Biochemist: What is the target, and where does the binder sit?

Structural biologist: It is a Weissella protein listed as cysteine desulfurase, possibly just one domain. The site is a helical face and a neighboring loop-rich stretch. All structures and outcomes here are computed, not measured.

Biochemist: Here is the target sequence: MAFEEVVTVPGDPQKYRLNVAVKRYALLDLGFVRNNAGAYVMERSLQPMKGLAKAIKLKVVVNQDLTGIKIKTVNPVGTAKVNIFNLADNSALLELYHYYLDELVTREILQLVA

And the starting 75-residue minibinder: GEEEEEEEEERREEEEFMQYFFRRARRLLRNGNIRLIERAERFIARNTRRFPRRFRREASGVLRELRRFLRRARQ

The predicted pose of the binder on its target:
Amino acid sequence: MAFEEVVTVPGDPQKYRLNVAVKRYALLDLGFVRNNAGAYVMERSLQPMKGLAKAIKLKVVVNQDLTGIKIKTVNPVGTAKVNIFNLADNSALLELYHYYLDELVTREILQLVA
Amino acid sequence: GEEEEEEEEERREEEEFMQYFFRRARRLLRNGNIRLIERAERFIARNTRRFPRRFRREASGVLRELRRFLRRARQ
């Protein structure tokens, strides 16, 4: 998956983009960690009562030069995308998903796109 | 064995999440972010029965604080 300026998560009608005002310190403050390629990675369990090894996760990646973003929801091992909007009994999972993305919007990491 | 170690790690991870989320939810009350407060309130309310017993009193307290804030914000 390539870094994009505007991203849609499967099943979510809301589009997101990287905020033009994004700051490296804000990313670090929110728990993004740099990987070997210099990109900023945030990973959060969407099912915290299951333990990390068994939980679907939200993964957000911002590239090194702060020009592109990836947002995906993935299986526990991180190898495949999962459409969380199609899961049975997903209300708590979706609340946490929206919480984390709304937090990133509030903290000027992301912007909503109409 | 390995099974017992995995179960202890899962409980530790669950405990770390509970402490993290309640701390963050209380911080939201200080900056008045209504949207995030609403989401935190719904998440806690919907998951209360799944929380470990040792966190139920704290969960109830956090929930009351979030609801009090939301009631005032809607006046």

How do they meet?

Structural biologist: The binder's first helix runs along target Pro48 to Lys54 and reaches Tyr99. Its second follows the target helix from Ser91 to Thr106, where Leu96 and Tyr99 lie among the acidic Glu95, Asp102 and Glu103. Each mutant alters the incumbent, the best binder so far, and is compared with it.

Biochemist: What happens with E10Y, R24I and N33Q?

Structural biologist: Predicted affinity falls sharply, and the model cannot place the binder reliably. Originally, binder Glu10 and Arg24 form salt bridges with target Lys54 and Glu103, and loop residue Asn33 hydrogen-bonds to target Thr106. Losing charge pairing may hurt, but the mutations cannot be separated.

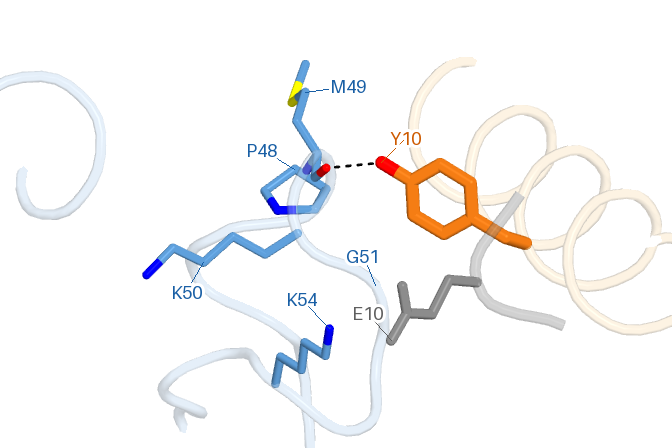
E10Y near target Gly51 and Lys54, with the old side chain gray, the new one orange and target residues blue. These views use one predicted model apiece and draw its polar contacts as dashes; the text follows the consensus of the predictions, so the two can differ.

Biochemist: And F43Y, in the second helix?

Structural biologist: It is predicted to bind more tightly and becomes the incumbent. Phenylalanine rests against target Leu96; tyrosine keeps that contact and reaches Ala92 and Glu95. The hydroxyl probably suits the polar edge of this hydrophobic patch.

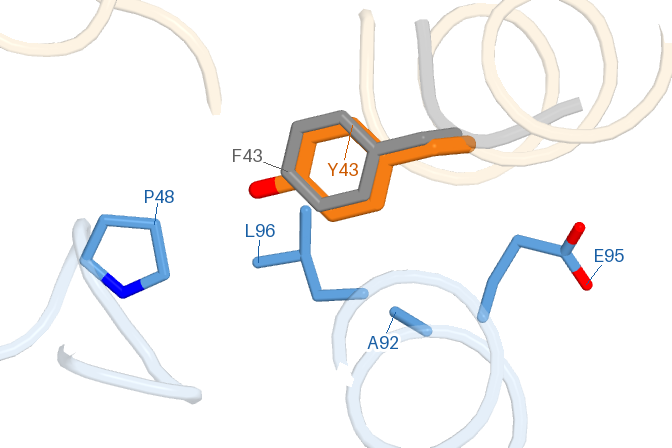
F43Y with target Ala92, Glu95 and Leu96.

Biochemist: What about E13K with Y43M?

Structural biologist: The calculation strongly disfavors the pair, leaving the binding mode uncertain. Lysine cannot accept a hydrogen bond from the target's Leu52 backbone as binder Glu13 can, and methionine removes the ring at 43. Either could be responsible.

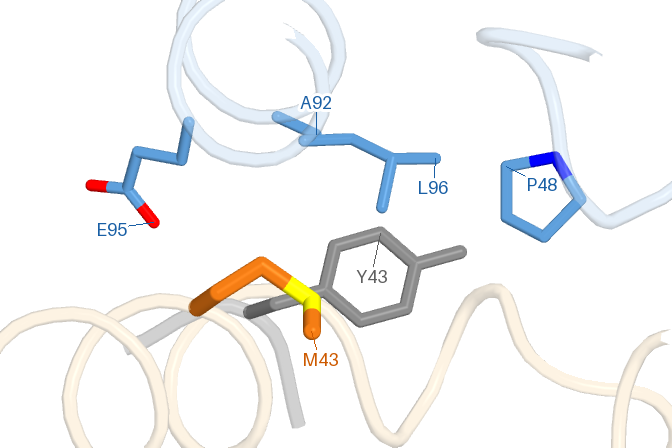
Y43M with target Ala92, Glu95 and Leu96.

Biochemist: How does R39Y fare?

Structural biologist: It ranks far worse, with no dependable pose. Binder Arg39, in the second helix, bridges target Glu95 and Asp102 while lying against His98 and Tyr99. A bulky, neutral tyrosine may be unable to engage both acids.

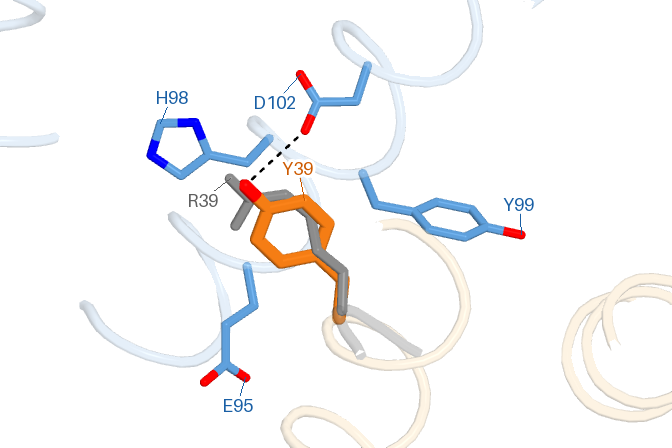
R39Y among target Glu95, His98, Tyr99 and Asp102.

Biochemist: Next, F17L with E38F?

Structural biologist: The predicted effect is strongly negative, and the placement is unreliable. Binder Phe17, in the first helix, nestles against target Pro48, Met49 and Leu96, while Glu38 has no consistent partner. Leucine may underfill that hydrophobic spot, though E38F could also contribute.

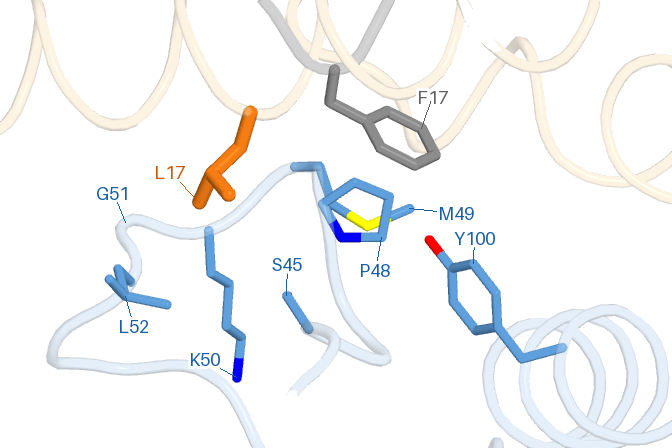
F17L beside target Pro48, Met49 and Leu52.

Biochemist: And R39A?

Structural biologist: Predicted affinity drops steeply, and no convincing complex emerges. Alanine reaches neither target acid, so bulk alone is unlikely to explain the tyrosine result. The position seems to need suitable polar contacts.

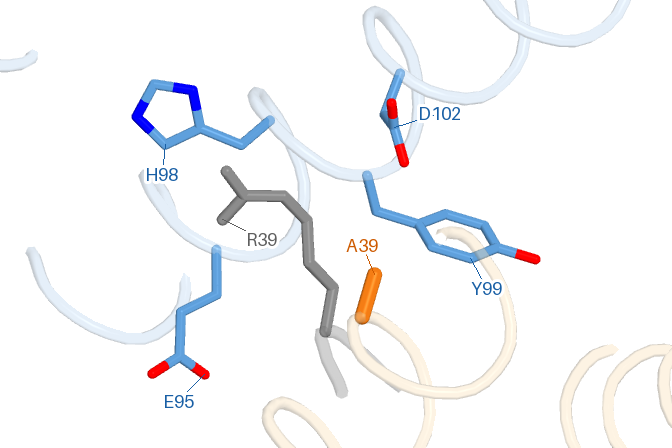
R39A among target Glu95, His98, Tyr99 and Asp102.

Biochemist: What do R24H, Y43H and R46E do together?

Structural biologist: That mutant is predicted to bind much more weakly, with its position unresolved. It gives up binder Arg24's salt bridge to target Glu103, shrinks the ring at 43, and turns Arg46, partner of target Glu95, into an acid. Repulsion is plausible but not isolated.

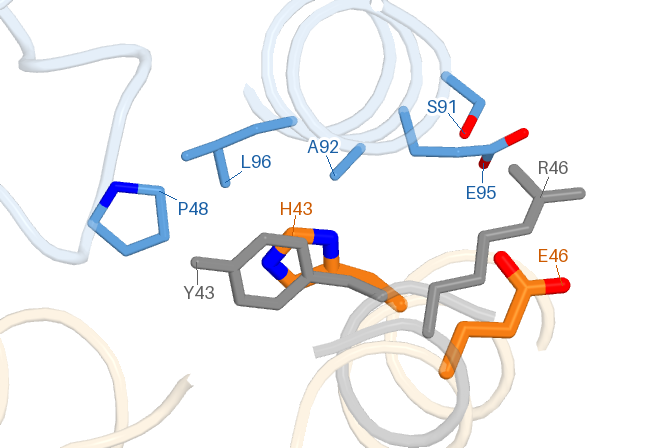
Y43H and R46E near target Ser91, Ala92, Glu95 and Leu96.

Biochemist: What about Y43I alone?

Structural biologist: It is heavily disfavored by the calculation, which finds no trustworthy arrangement. Since phenylalanine and tyrosine both fit, I infer that the surface around target Leu96 prefers a broad ring to a short, branched side chain.

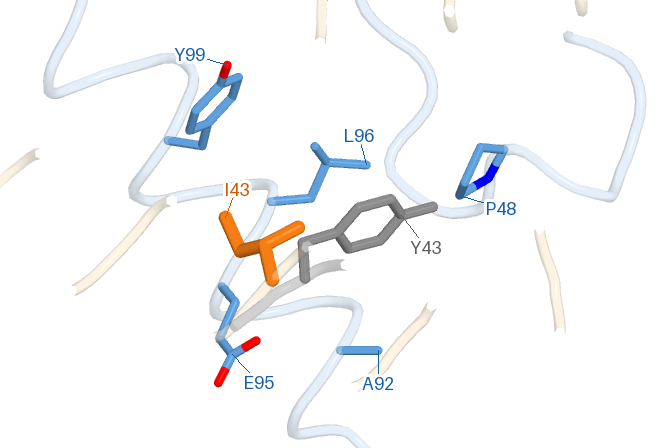
Y43I with target Ala92, Glu95, Leu96 and Tyr99.

Biochemist: And R39E with R50Y?

Structural biologist: The pair ranks much worse, without a settled pose. Glutamate would sit between target Glu95 and Asp102, and tyrosine forfeits binder Arg50's salt bridge to target Asp89. Both plausibly spoil the charge match.

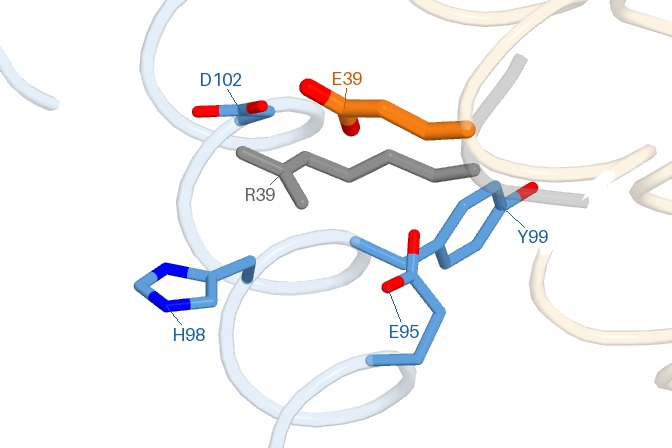
R39E laid onto the earlier design's pose, near target Glu95 and Asp102.

Biochemist: What comes of E13A with F17A?

Structural biologist: Predicted affinity falls. Binder Ala13 loses the hydrogen bond to target Leu52 and only grazes Gly51, while Ala17 merely brushes Pro48, Lys50 and Gly51. Binder Met18 and Phe21 now meet target Pro48, and Phe21 leaves Tyr99, suggesting the helix shifts. The contacts don't explain why this costs less than the mutant containing F17L.

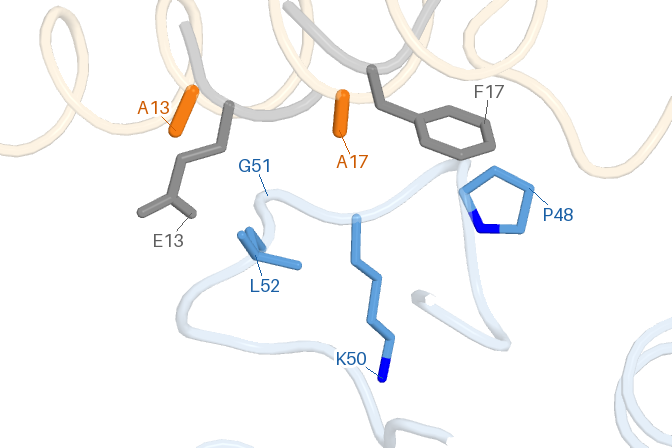
F17A and E13A near target Pro48, Gly51 and Leu52, with the old binder laid onto the new pose.

Biochemist: How about L36K?

Structural biologist: The predicted effect is large and negative, with the docking left in doubt. Binder Leu36, in the second helix, lies against target Tyr99, Asp102 and Glu103. Despite those acids, the spot apparently wants nonpolar bulk more than a charge.

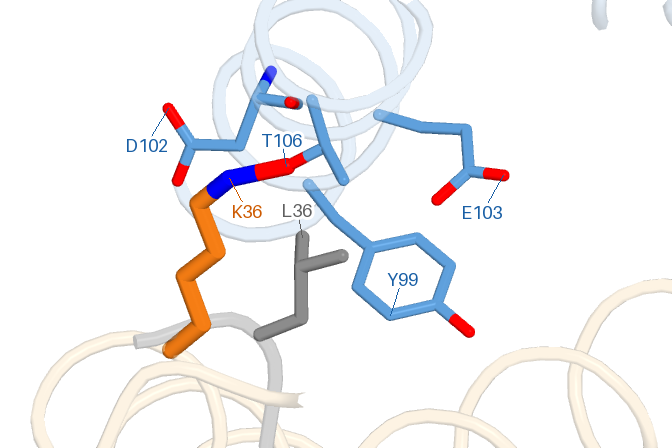
L36K facing target Tyr99, Asp102, Glu103 and Thr106.

Biochemist: And R39H with N47M?

Structural biologist: This mutant is predicted to bind far more tightly and takes over as incumbent. Binder His39 hydrogen-bonds to target Glu95 and Asp102, still touching His98 and Tyr99, so arginine is not essential. Where binder Asn47 only skims target Ala92, methionine settles against both Ala92 and Met49. Retained polar bonding and added hydrophobic contact may both help, but neither mutation is tested alone.

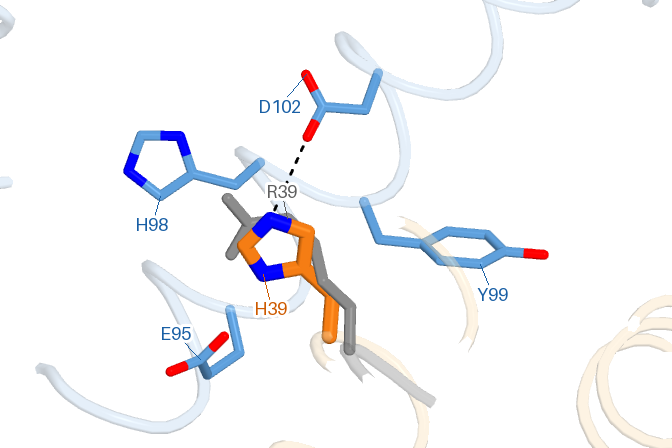
R39H among target Glu95, His98, Tyr99 and Asp102.

Biochemist: What about L36Q, H39Y and R46L?

Structural biologist: Predicted affinity falls a long way, and the pose becomes uncertain. The binder loses Leu36's nonpolar contact, His39's hydrogen bonds and Arg46's salt bridge to target Glu95. The changes at 36 and 39 echo earlier losses, but blame cannot be assigned.

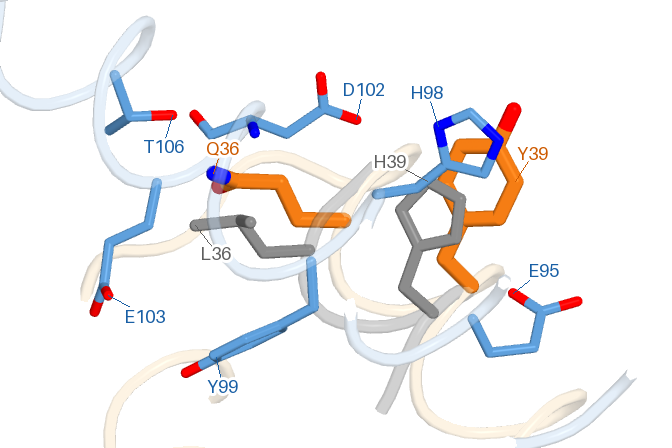
H39Y and L36Q laid onto the earlier design's pose, near target Glu95, Tyr99, Asp102 and Glu103.

Biochemist: And E14A, L28A and R46L?

Structural biologist: The calculation favors them, and all are carried forward. Binder Leu46 keeps contact with target Ser91 and Ala92 without arginine's polar bonds, so those appear dispensable here. Ala14 still touches target Met49. Ala28 lets go of target Tyr99, which gains a backbone hydrogen bond with binder Arg24, and binder Tyr43 regains contact with target Glu95. The helices may seat better, though no single mutation earns the credit.

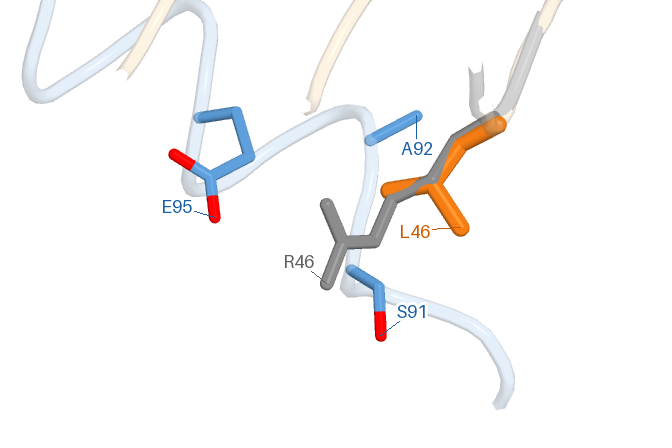
R46L beside target Ser91, Ala92 and Glu95.

Biochemist: How do E6K and L36A fare?

Structural biologist: They rank worse. In the first helix, Lys6 loses Glu6's salt bridge to target Lys54. Binder Ala36 still touches target Tyr99 but no longer Asp102 or Glu103, and binder Arg24's backbone hydrogen bond disappears. Lost charge pairing, a looser fit or both could account for it.

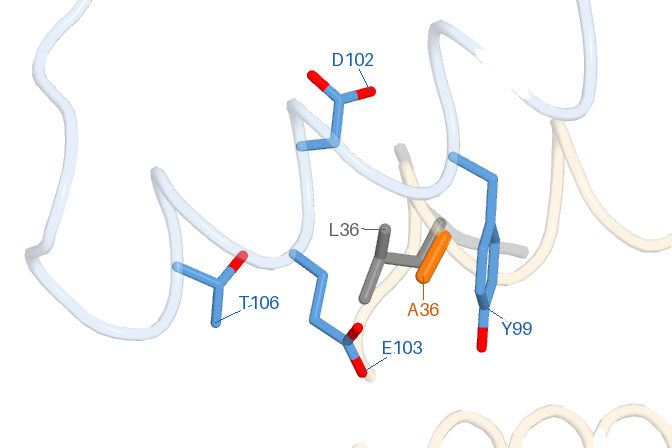
L36A facing target Tyr99, Asp102, Glu103 and Thr106.

Biochemist: And R42N?

Structural biologist: Predicted affinity is essentially unchanged, so the incumbent stays. Binder Arg42, in the second helix, leans on target Glu95 with no remaining salt bridge. Asparagine keeps the contact and adds a hydrogen bond, perhaps worth little in competition with water.

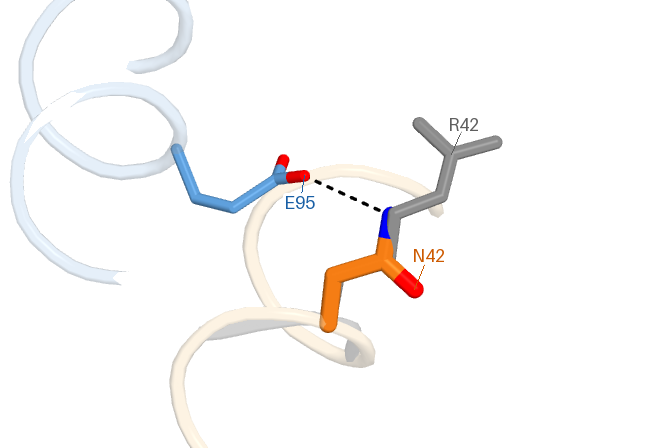
R42N beside target Glu95.

Biochemist: Which design is best overall?

Structural biologist: The one carrying E14A, L28A, R39H, F43Y, R46L and N47M. It is predicted to bind far more tightly than the start, with a confidently modelled interface.

Its sequence is: GEEEEEEEEERREAEEFMQYFFRRARRALRNGNIRLIEHAERYIALMTRRFPRRFRREASGVLRELRRFLRRARQ

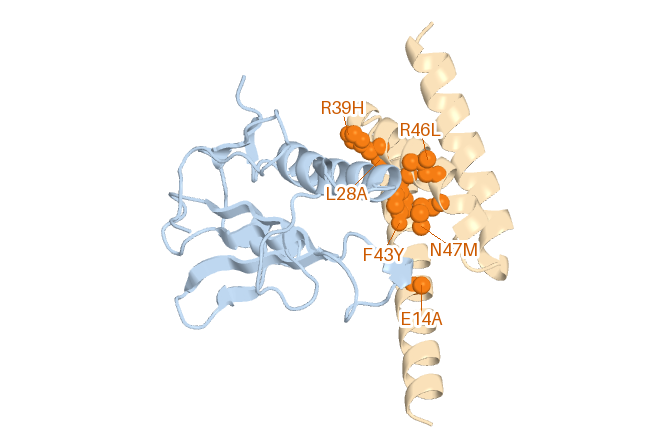
The whole final complex, target pale blue and binder pale orange, with side chains that differ from the start as orange spheres.

Biochemist: So what does this target want from a binder?

Structural biologist: The predictions favor nonpolar contact with target Pro48, Met49, Ala92, Leu96 and Tyr99, bordered by matched polar groups. The clearest binder preferences are tyrosine at 43, leucine at 36, and histidine or arginine at 39 to span target Glu95 and Asp102.

Combined mutations more tentatively support binder Phe17, Met47 and Leu46, acids at 6 and 10 for target Lys54, Glu13 for the target's Leu52 backbone, and Arg24 and Arg50 for target Glu103 and Asp89. Binder positions 14 and 28 tolerate alanine, and 42 accepts asparagine.

The calculations argue against isoleucine at 43, lysine at 36, and alanine or tyrosine at 39. Acids facing the target's acidic helix are probably best avoided too.